Engineer: The target is UPF0125 protein H0T80_00200 from a Betaproteobacteria bacterium.

Target sequence: MIAETLAATVAYAAPGIEELVAVTLPVNATVGQAVAKSGLVERLKLHDQELEVAIFGQRARLDTPLANGDRIELTRALLADPKDVRRARARRSG

Starting nanobody: EVQLQASGGGLVQAGGSLRLSCAASGSNVFSGTAAWYRQSPGKERELVAKSLAGITKYADSVKGRFTISNDAAKNTVDLQMNSLKPEDTAVYYCNAGPPDRISFRPTPDDVWGQGTQVTVSS

Co-folded model of the target and the binder:
Amino acid sequence: MIAETLAATVAYAAPGIEELVAVTLPVNATVGQAVAKSGLVERLKLHDQELEVAIFGQRARLDTPLANGDRIELTRALLADPKDVRRARARRSG
Amino acid sequence: EVQLQASGGGLVQAGGSLRLSCAASGSNVFSGTAAWYRQSPGKERELVAKSLAGITKYADSVKGRFTISNDAAKNTVDLQMNSLKPEDTAVYYCNAGPPDRISFRPTPDDVWGQGTQVTVSS
């Protein structure tokens, strides 16, 4: 018999809140499907938030295929601080 | 450049049904988030339905009557509208969110289609 599933974890962390949910998905599953299966958006009532998605600290697309053992990280998207934007532009100037 | 084209609007009697479709020009734009919004004259644009990989949110006024669906093979997102009421009359706009974020509110990076008029007569 051939197993056609993968295991992933979906994590959400904010001040005072740390949640980690394990999910089992088909082998062709994506990041977005793992987030949906985790139920975290509904359970933690995150509908009014903007969340960024990453795998091991690298921003990921919702359609990114998962590998077994992937840890998907949900974080609140922060508005860009004007100071940080100016600093980033200075580093890119030639 | 990604462009969205909404179609399927028209005139329909109350109680009837209509199916809107939104096609994207380019890569599978709706692999992240896809949404339909509507705007009646004199009102703010409001969310009708949003989908992210199986997480759906509907306006309370359309729950049970409207269904959003994504067809990755056709690169489209559809809105099936049943049991239509005159208050559903509006211009309907499709929307695609950036693929690296989860948001149930519009962002500056969203892509919008041109509207399609839906008119529901009594």

Analyst: All structures and binding changes here come from computation, not measurement.

Engineer: What happens with G to E at position 32 in the binder's CDR1, plus F to H at position 104 in CDR3?

Analyst: Predicted binding is reduced. Binder G32 originally grazes target L62, and F104 rests against target H47. The mutant has no reliable pose, so its contacts cannot explain the loss. The starting design remains the incumbent.

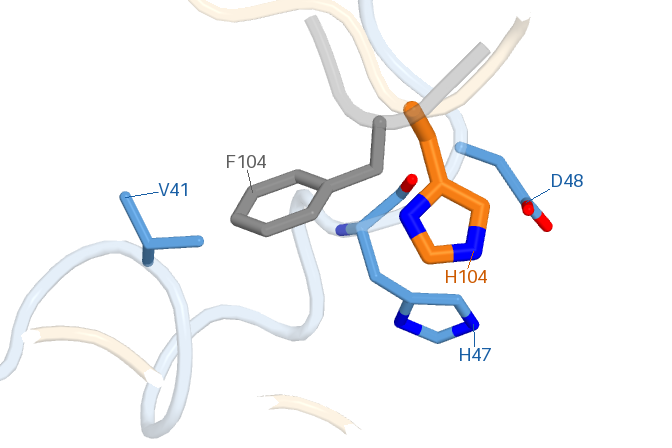
F to H at position 104 near target V41, H47 and D48, with the old side chain gray, the new one orange and target residues blue. Here and below, any dashes link polar atoms that lie close in one sampled model; some don't hold up in repeat predictions, and the text doesn't count them.

Engineer: What about S to G at position 31 in CDR1, with A to F at position 53 in CDR2?

Analyst: Predicted affinity increases, making this the incumbent. Binder G31 gives up serine's hydrogen bond to target D63, while F53, like the alanine, lies against target G32 and Q33. The ring may bury more surface, but this pair does not show which mutation helps.

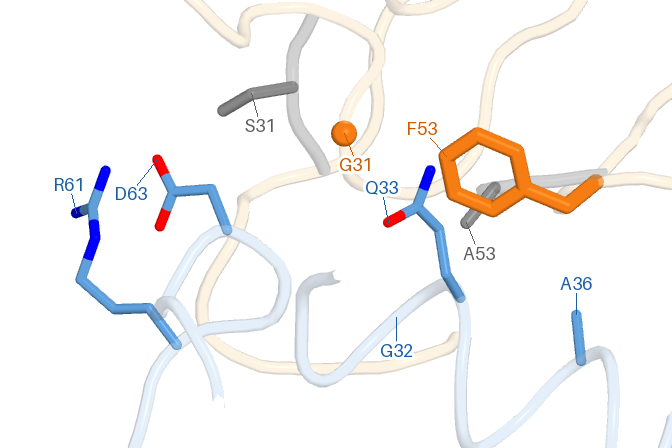
S to G at position 31 and A to F at position 53, with target G32, Q33 and D63.

Engineer: And G to R at position 32, with I to Y at position 102 in CDR3?

Analyst: That is computed to be strongly unfavorable. In the incumbent, I102 nestles against target V35 and L62 and makes a backbone hydrogen bond with target L51. Tyrosine may be too bulky there, or arginine may not fit where glycine skims target L62, but the mutant cannot be placed with confidence.

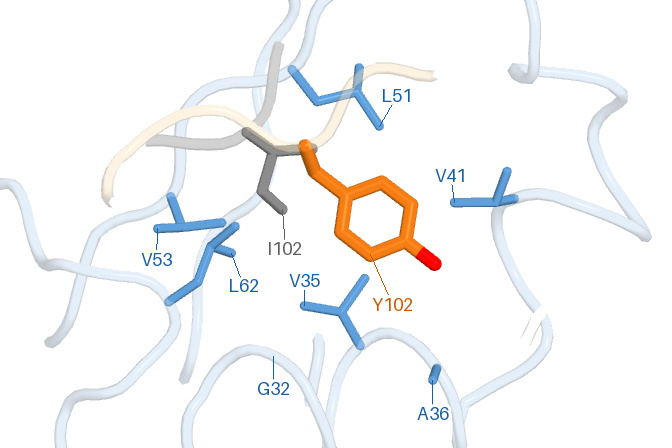
I to Y at position 102, with target V35, L51, V53 and L62.

Engineer: How does P to G at position 99 in CDR3 fare?

Analyst: Predicted binding is improved, and G99 is kept. The backbone hydrogen bond with target L62 survives, while proline's contact with target R61 disappears. No new contact explains the gain; perhaps glycine lets the loop settle with less strain.

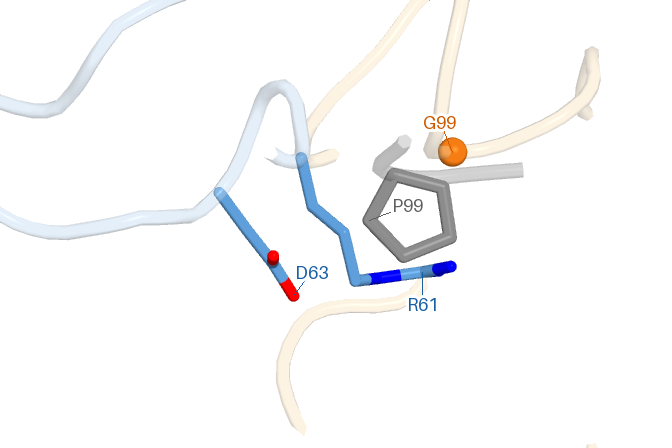
P to G at position 99, with target R61 and D63.

Engineer: On either side of it, what do P to K at position 98 and D to N at position 100 do?

Analyst: Together they are computed to be favorable, and both join the incumbent. The pose shifts, and two marginal contacts become backbone hydrogen bonds: K98 with target L62, and N100 with target V53. K98 also leans on target D63, and N100 on target R59. Binder S27 gains a hydrogen bond to target D63, although some packing elsewhere is lost. Better backbone pairing plausibly helps, but neither mutation can take sole credit.

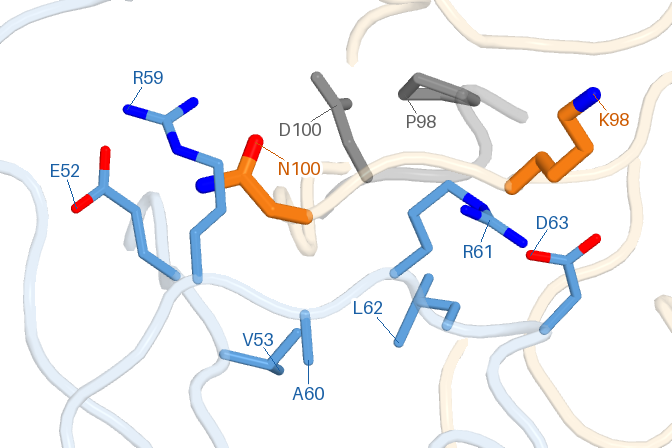
P to K at position 98 and D to N at position 100, with target V53, R59, L62 and D63.

Engineer: What about R to Y at position 101 in CDR3?

Analyst: Predicted affinity decreases. Both side chains contact target E52 and A77, but tyrosine replaces arginine's salt bridge to E52 with a hydrogen bond. This suggests that positive charge matters beside the glutamate, and R101 stays.

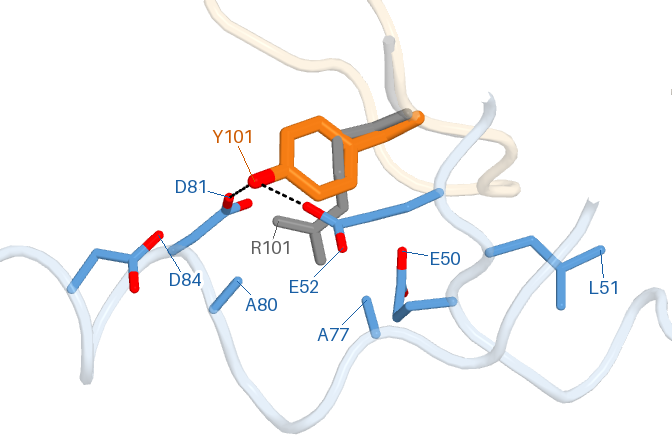
R to Y at position 101, with target E50, E52 and A77.

Engineer: Further along CDR3, P to G at position 108?

Analyst: Predicted binding is essentially unchanged. Neither residue makes lasting contact with the target, and the incumbent keeps its proline.

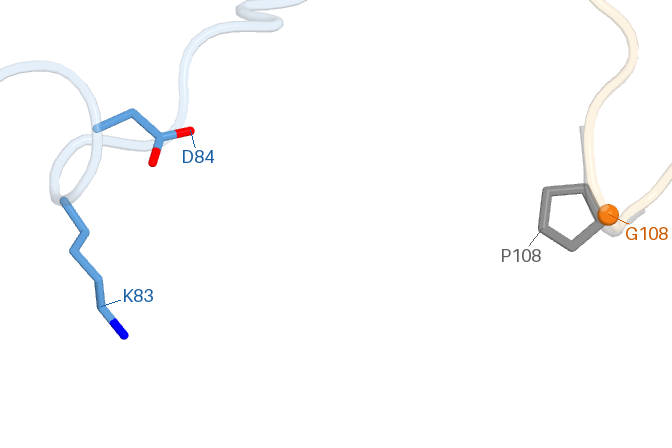
P to G at position 108, with target K83 and D84.

Engineer: Suppose two starting residues return, through F to A at position 53 and K to P at position 98?

Analyst: Predicted binding is greatly reduced. Binder F53 covers target G32, V35, A36 and V41, whereas alanine reaches only G32. P98 loses lysine's contacts with target L62 and D63. The pose shifts, and binder S27 and N100 lose their hydrogen bonds too. Either reversal could contribute, and neither is kept.

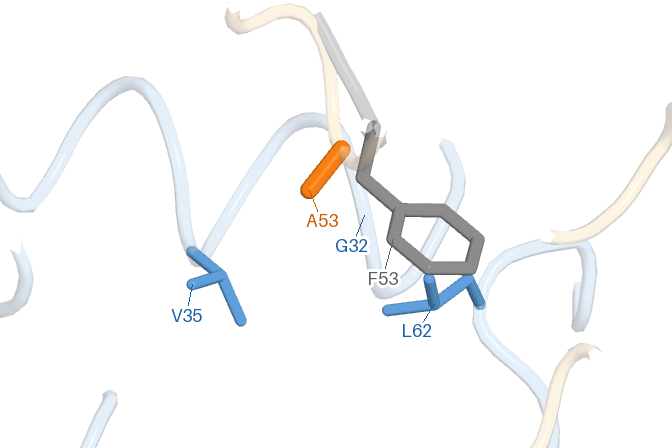
F to A at position 53, with target G32, V35 and L62, the old binder superimposed on the new pose.

Engineer: What of T to E at position 33 in CDR1, with R to G at position 101?

Analyst: Predicted affinity decreases sharply. Binder T33 has no stable target contact, while glycine cannot supply R101's salt bridge to target E52. That loss would fit the tyrosine result, but no dependable pose emerges, and the added glutamate may also hurt.

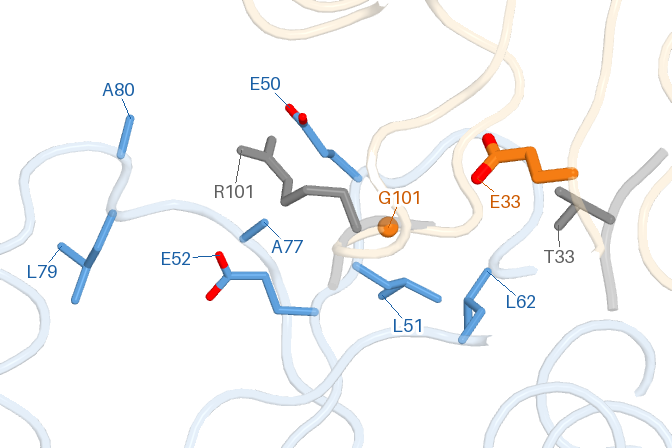
T to E at position 33 and R to G at position 101, with target E50, E52, L62 and A77.

Engineer: And F to S at position 53, alone?

Analyst: It is computed to be highly unfavorable. Serine keeps only the contact with target G32, giving up V35, A36 and V41. The binder moves, and its S27 loses target D63. This single mutation suggests that the target's nonpolar helical patch needs a large hydrophobic partner, consistent with the alanine designs.

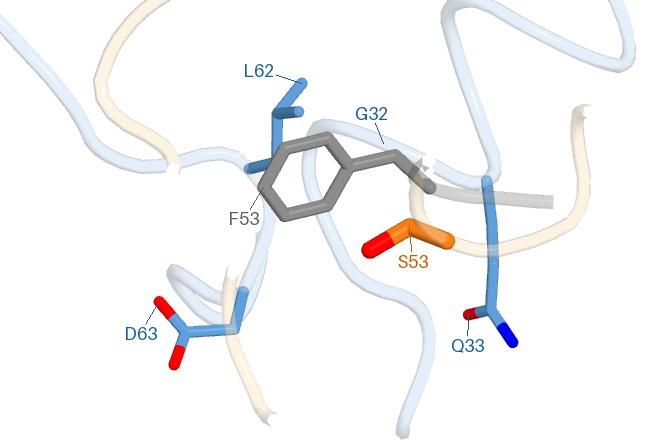
F to S at position 53, with target G32, Q33, L62 and D63, the old binder overlaid on the new pose.

Engineer: How about K to P at position 98, with N to V at position 100?

Analyst: Predicted binding is reduced, so K98 and N100 stay. The backbone bonds to target L62 and V53 persist, and P98 adds one to target D63. Valine sits against target A60 and R61 instead of R59, and binder S27 loses its packing against target D63. Backbone pairing alone apparently does not decide the result, and the cause is unclear.

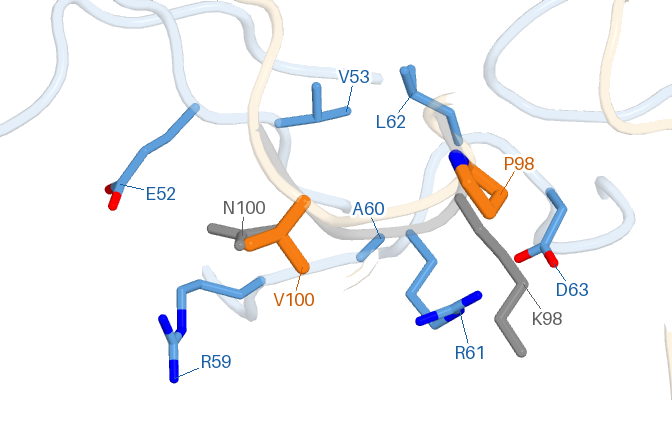
K to P at position 98 and N to V at position 100, with target V53, R59, R61, L62 and D63.

Engineer: In CDR2, what does L to M at position 52 do?

Analyst: Predicted affinity stays about level. Leucine only brushes target V41; methionine reaches target H47, while binder R101 loses packing against target E52. These changes may offset each other, and L52 remains.

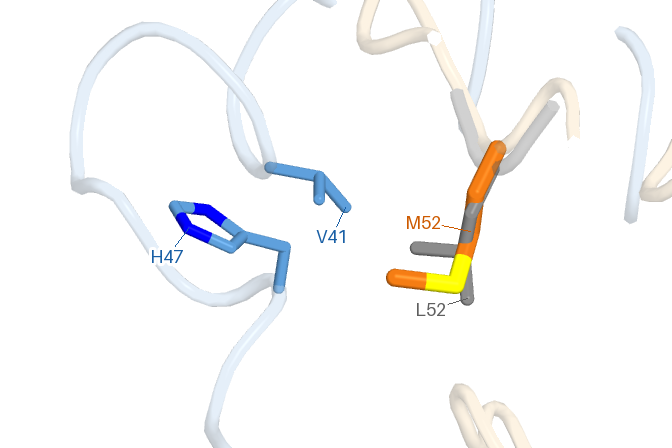
L to M at position 52, with target V41 and H47.

Engineer: And I to L at position 102?

Analyst: The swap is computed to be unfavorable. Leucine keeps the backbone bond to target L51 and meets the same target residues, L51, V53 and L62, so the contacts do not explain it. Isoleucine's branching near the backbone may better suit pairing with a strand.

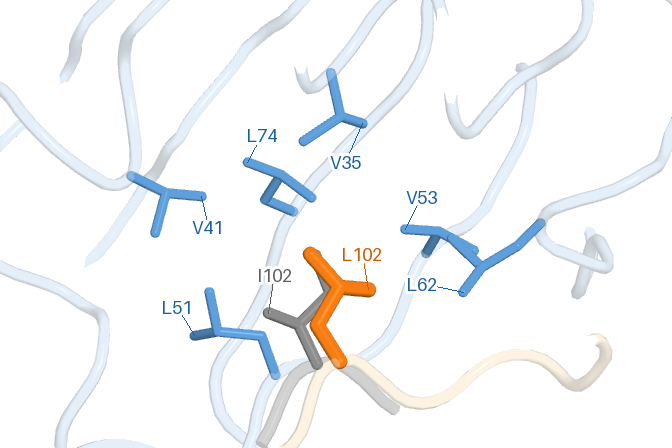
I to L at position 102, with target L51, V53, L62 and L74.

Engineer: What follows from G to K at position 31?

Analyst: A large decrease in predicted affinity. The glycine lightly touches target G32, Q33 and A36, but lysine finds no steady partner. In the shifted pose, binder S27 loses target D63 and F53 loses target V35, despite new contacts elsewhere. A long charged side chain may not fit the incumbent's arrangement.

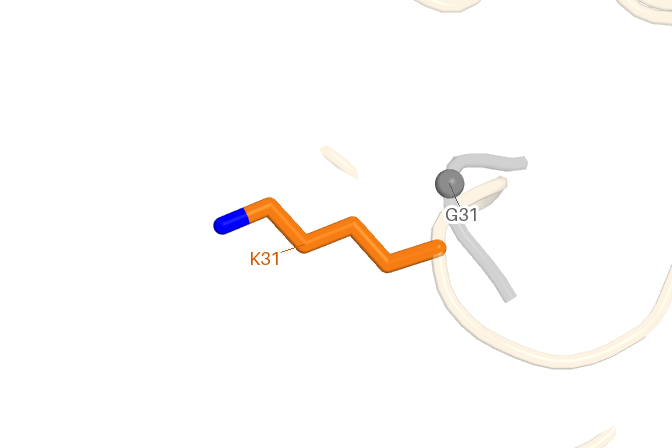
G to K at position 31, the old binder overlaid on the new pose, with no target residue near enough to draw.

Engineer: What about L to F at position 52, with G to A at position 54, both in CDR2?

Analyst: Predicted binding is much reduced. Binder F52 moves onto target G32, V35 and A36, while F53 loses V35 and S27 loses target D63. A54, like glycine, just skims target E42. The neighboring rings may compete for one patch, though alanine could also distort the loop. A new salt bridge from K98 to target D63 does not rescue the design.

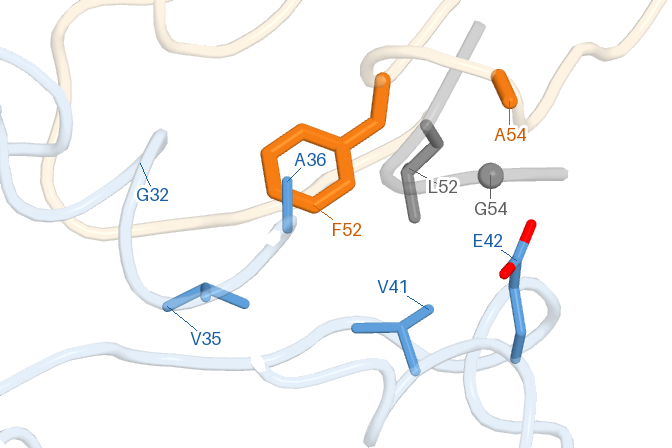
L to F at position 52 and G to A at position 54, with target G32, V35, A36 and E42.

Engineer: And T to P at position 33?

Analyst: Predicted binding is improved, and this becomes the incumbent. Where threonine has no consistent contact, proline rests against target L62, and binder L52 gains contact with target H47. The nonpolar ring suits a leucine neighbor and may also steady CDR1.

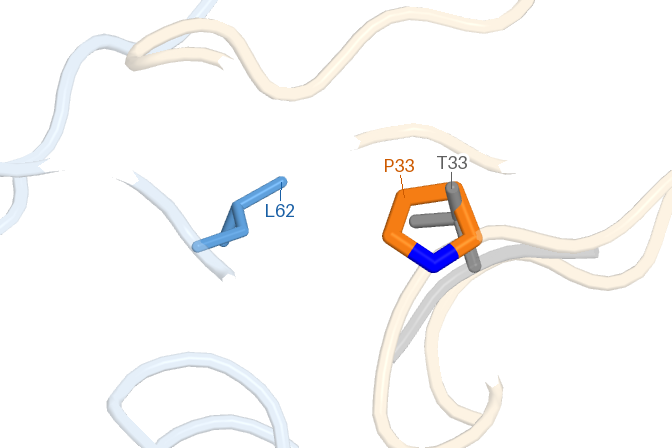
T to P at position 33, with target L62.

Engineer: Which design is best overall?

Analyst: This one, carrying G31, P33, F53, K98, G99 and N100. Its predicted binding is greatly improved over the start, and its interface is modelled with confidence.

Final sequence: EVQLQASGGGLVQAGGSLRLSCAASGSNVFGGPAAWYRQSPGKERELVAKSLFGITKYADSVKGRFTISNDAAKNTVDLQMNSLKPEDTAVYYCNAGKGNRISFRPTPDDVWGQGTQVTVSS

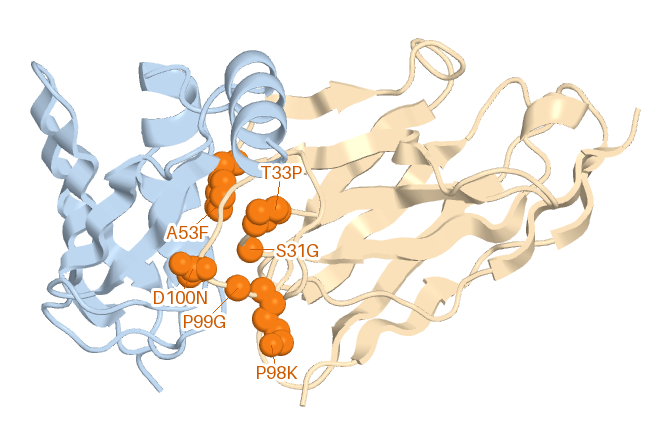
The final complex, with the target pale blue, the binder pale orange and side chains that differ from the start as orange spheres.

Engineer: What does this target want from a binder?

Analyst: The predictions favor a CDR3 that bonds backbone to backbone with the target: K98 and G99 with target L62, N100 with target V53, and I102 with target L51. They also favor fitted hydrophobic side chains, with phenylalanine at binder position 53 over the helical patch, isoleucine at 102 among target L51, V53 and L62, and proline at 33 against L62. Arginine at 101 complements target E52. The model also pairs binder R105 with target E50 and S27 with target D63, though neither binder position is varied.

The predictions argue against a small residue at binder position 53, lysine at 31, losing the charge at 101, and even leucine at 102. Charged residues at 32 and phenylalanine at 52 also look unfavorable, but that evidence comes only from paired mutations.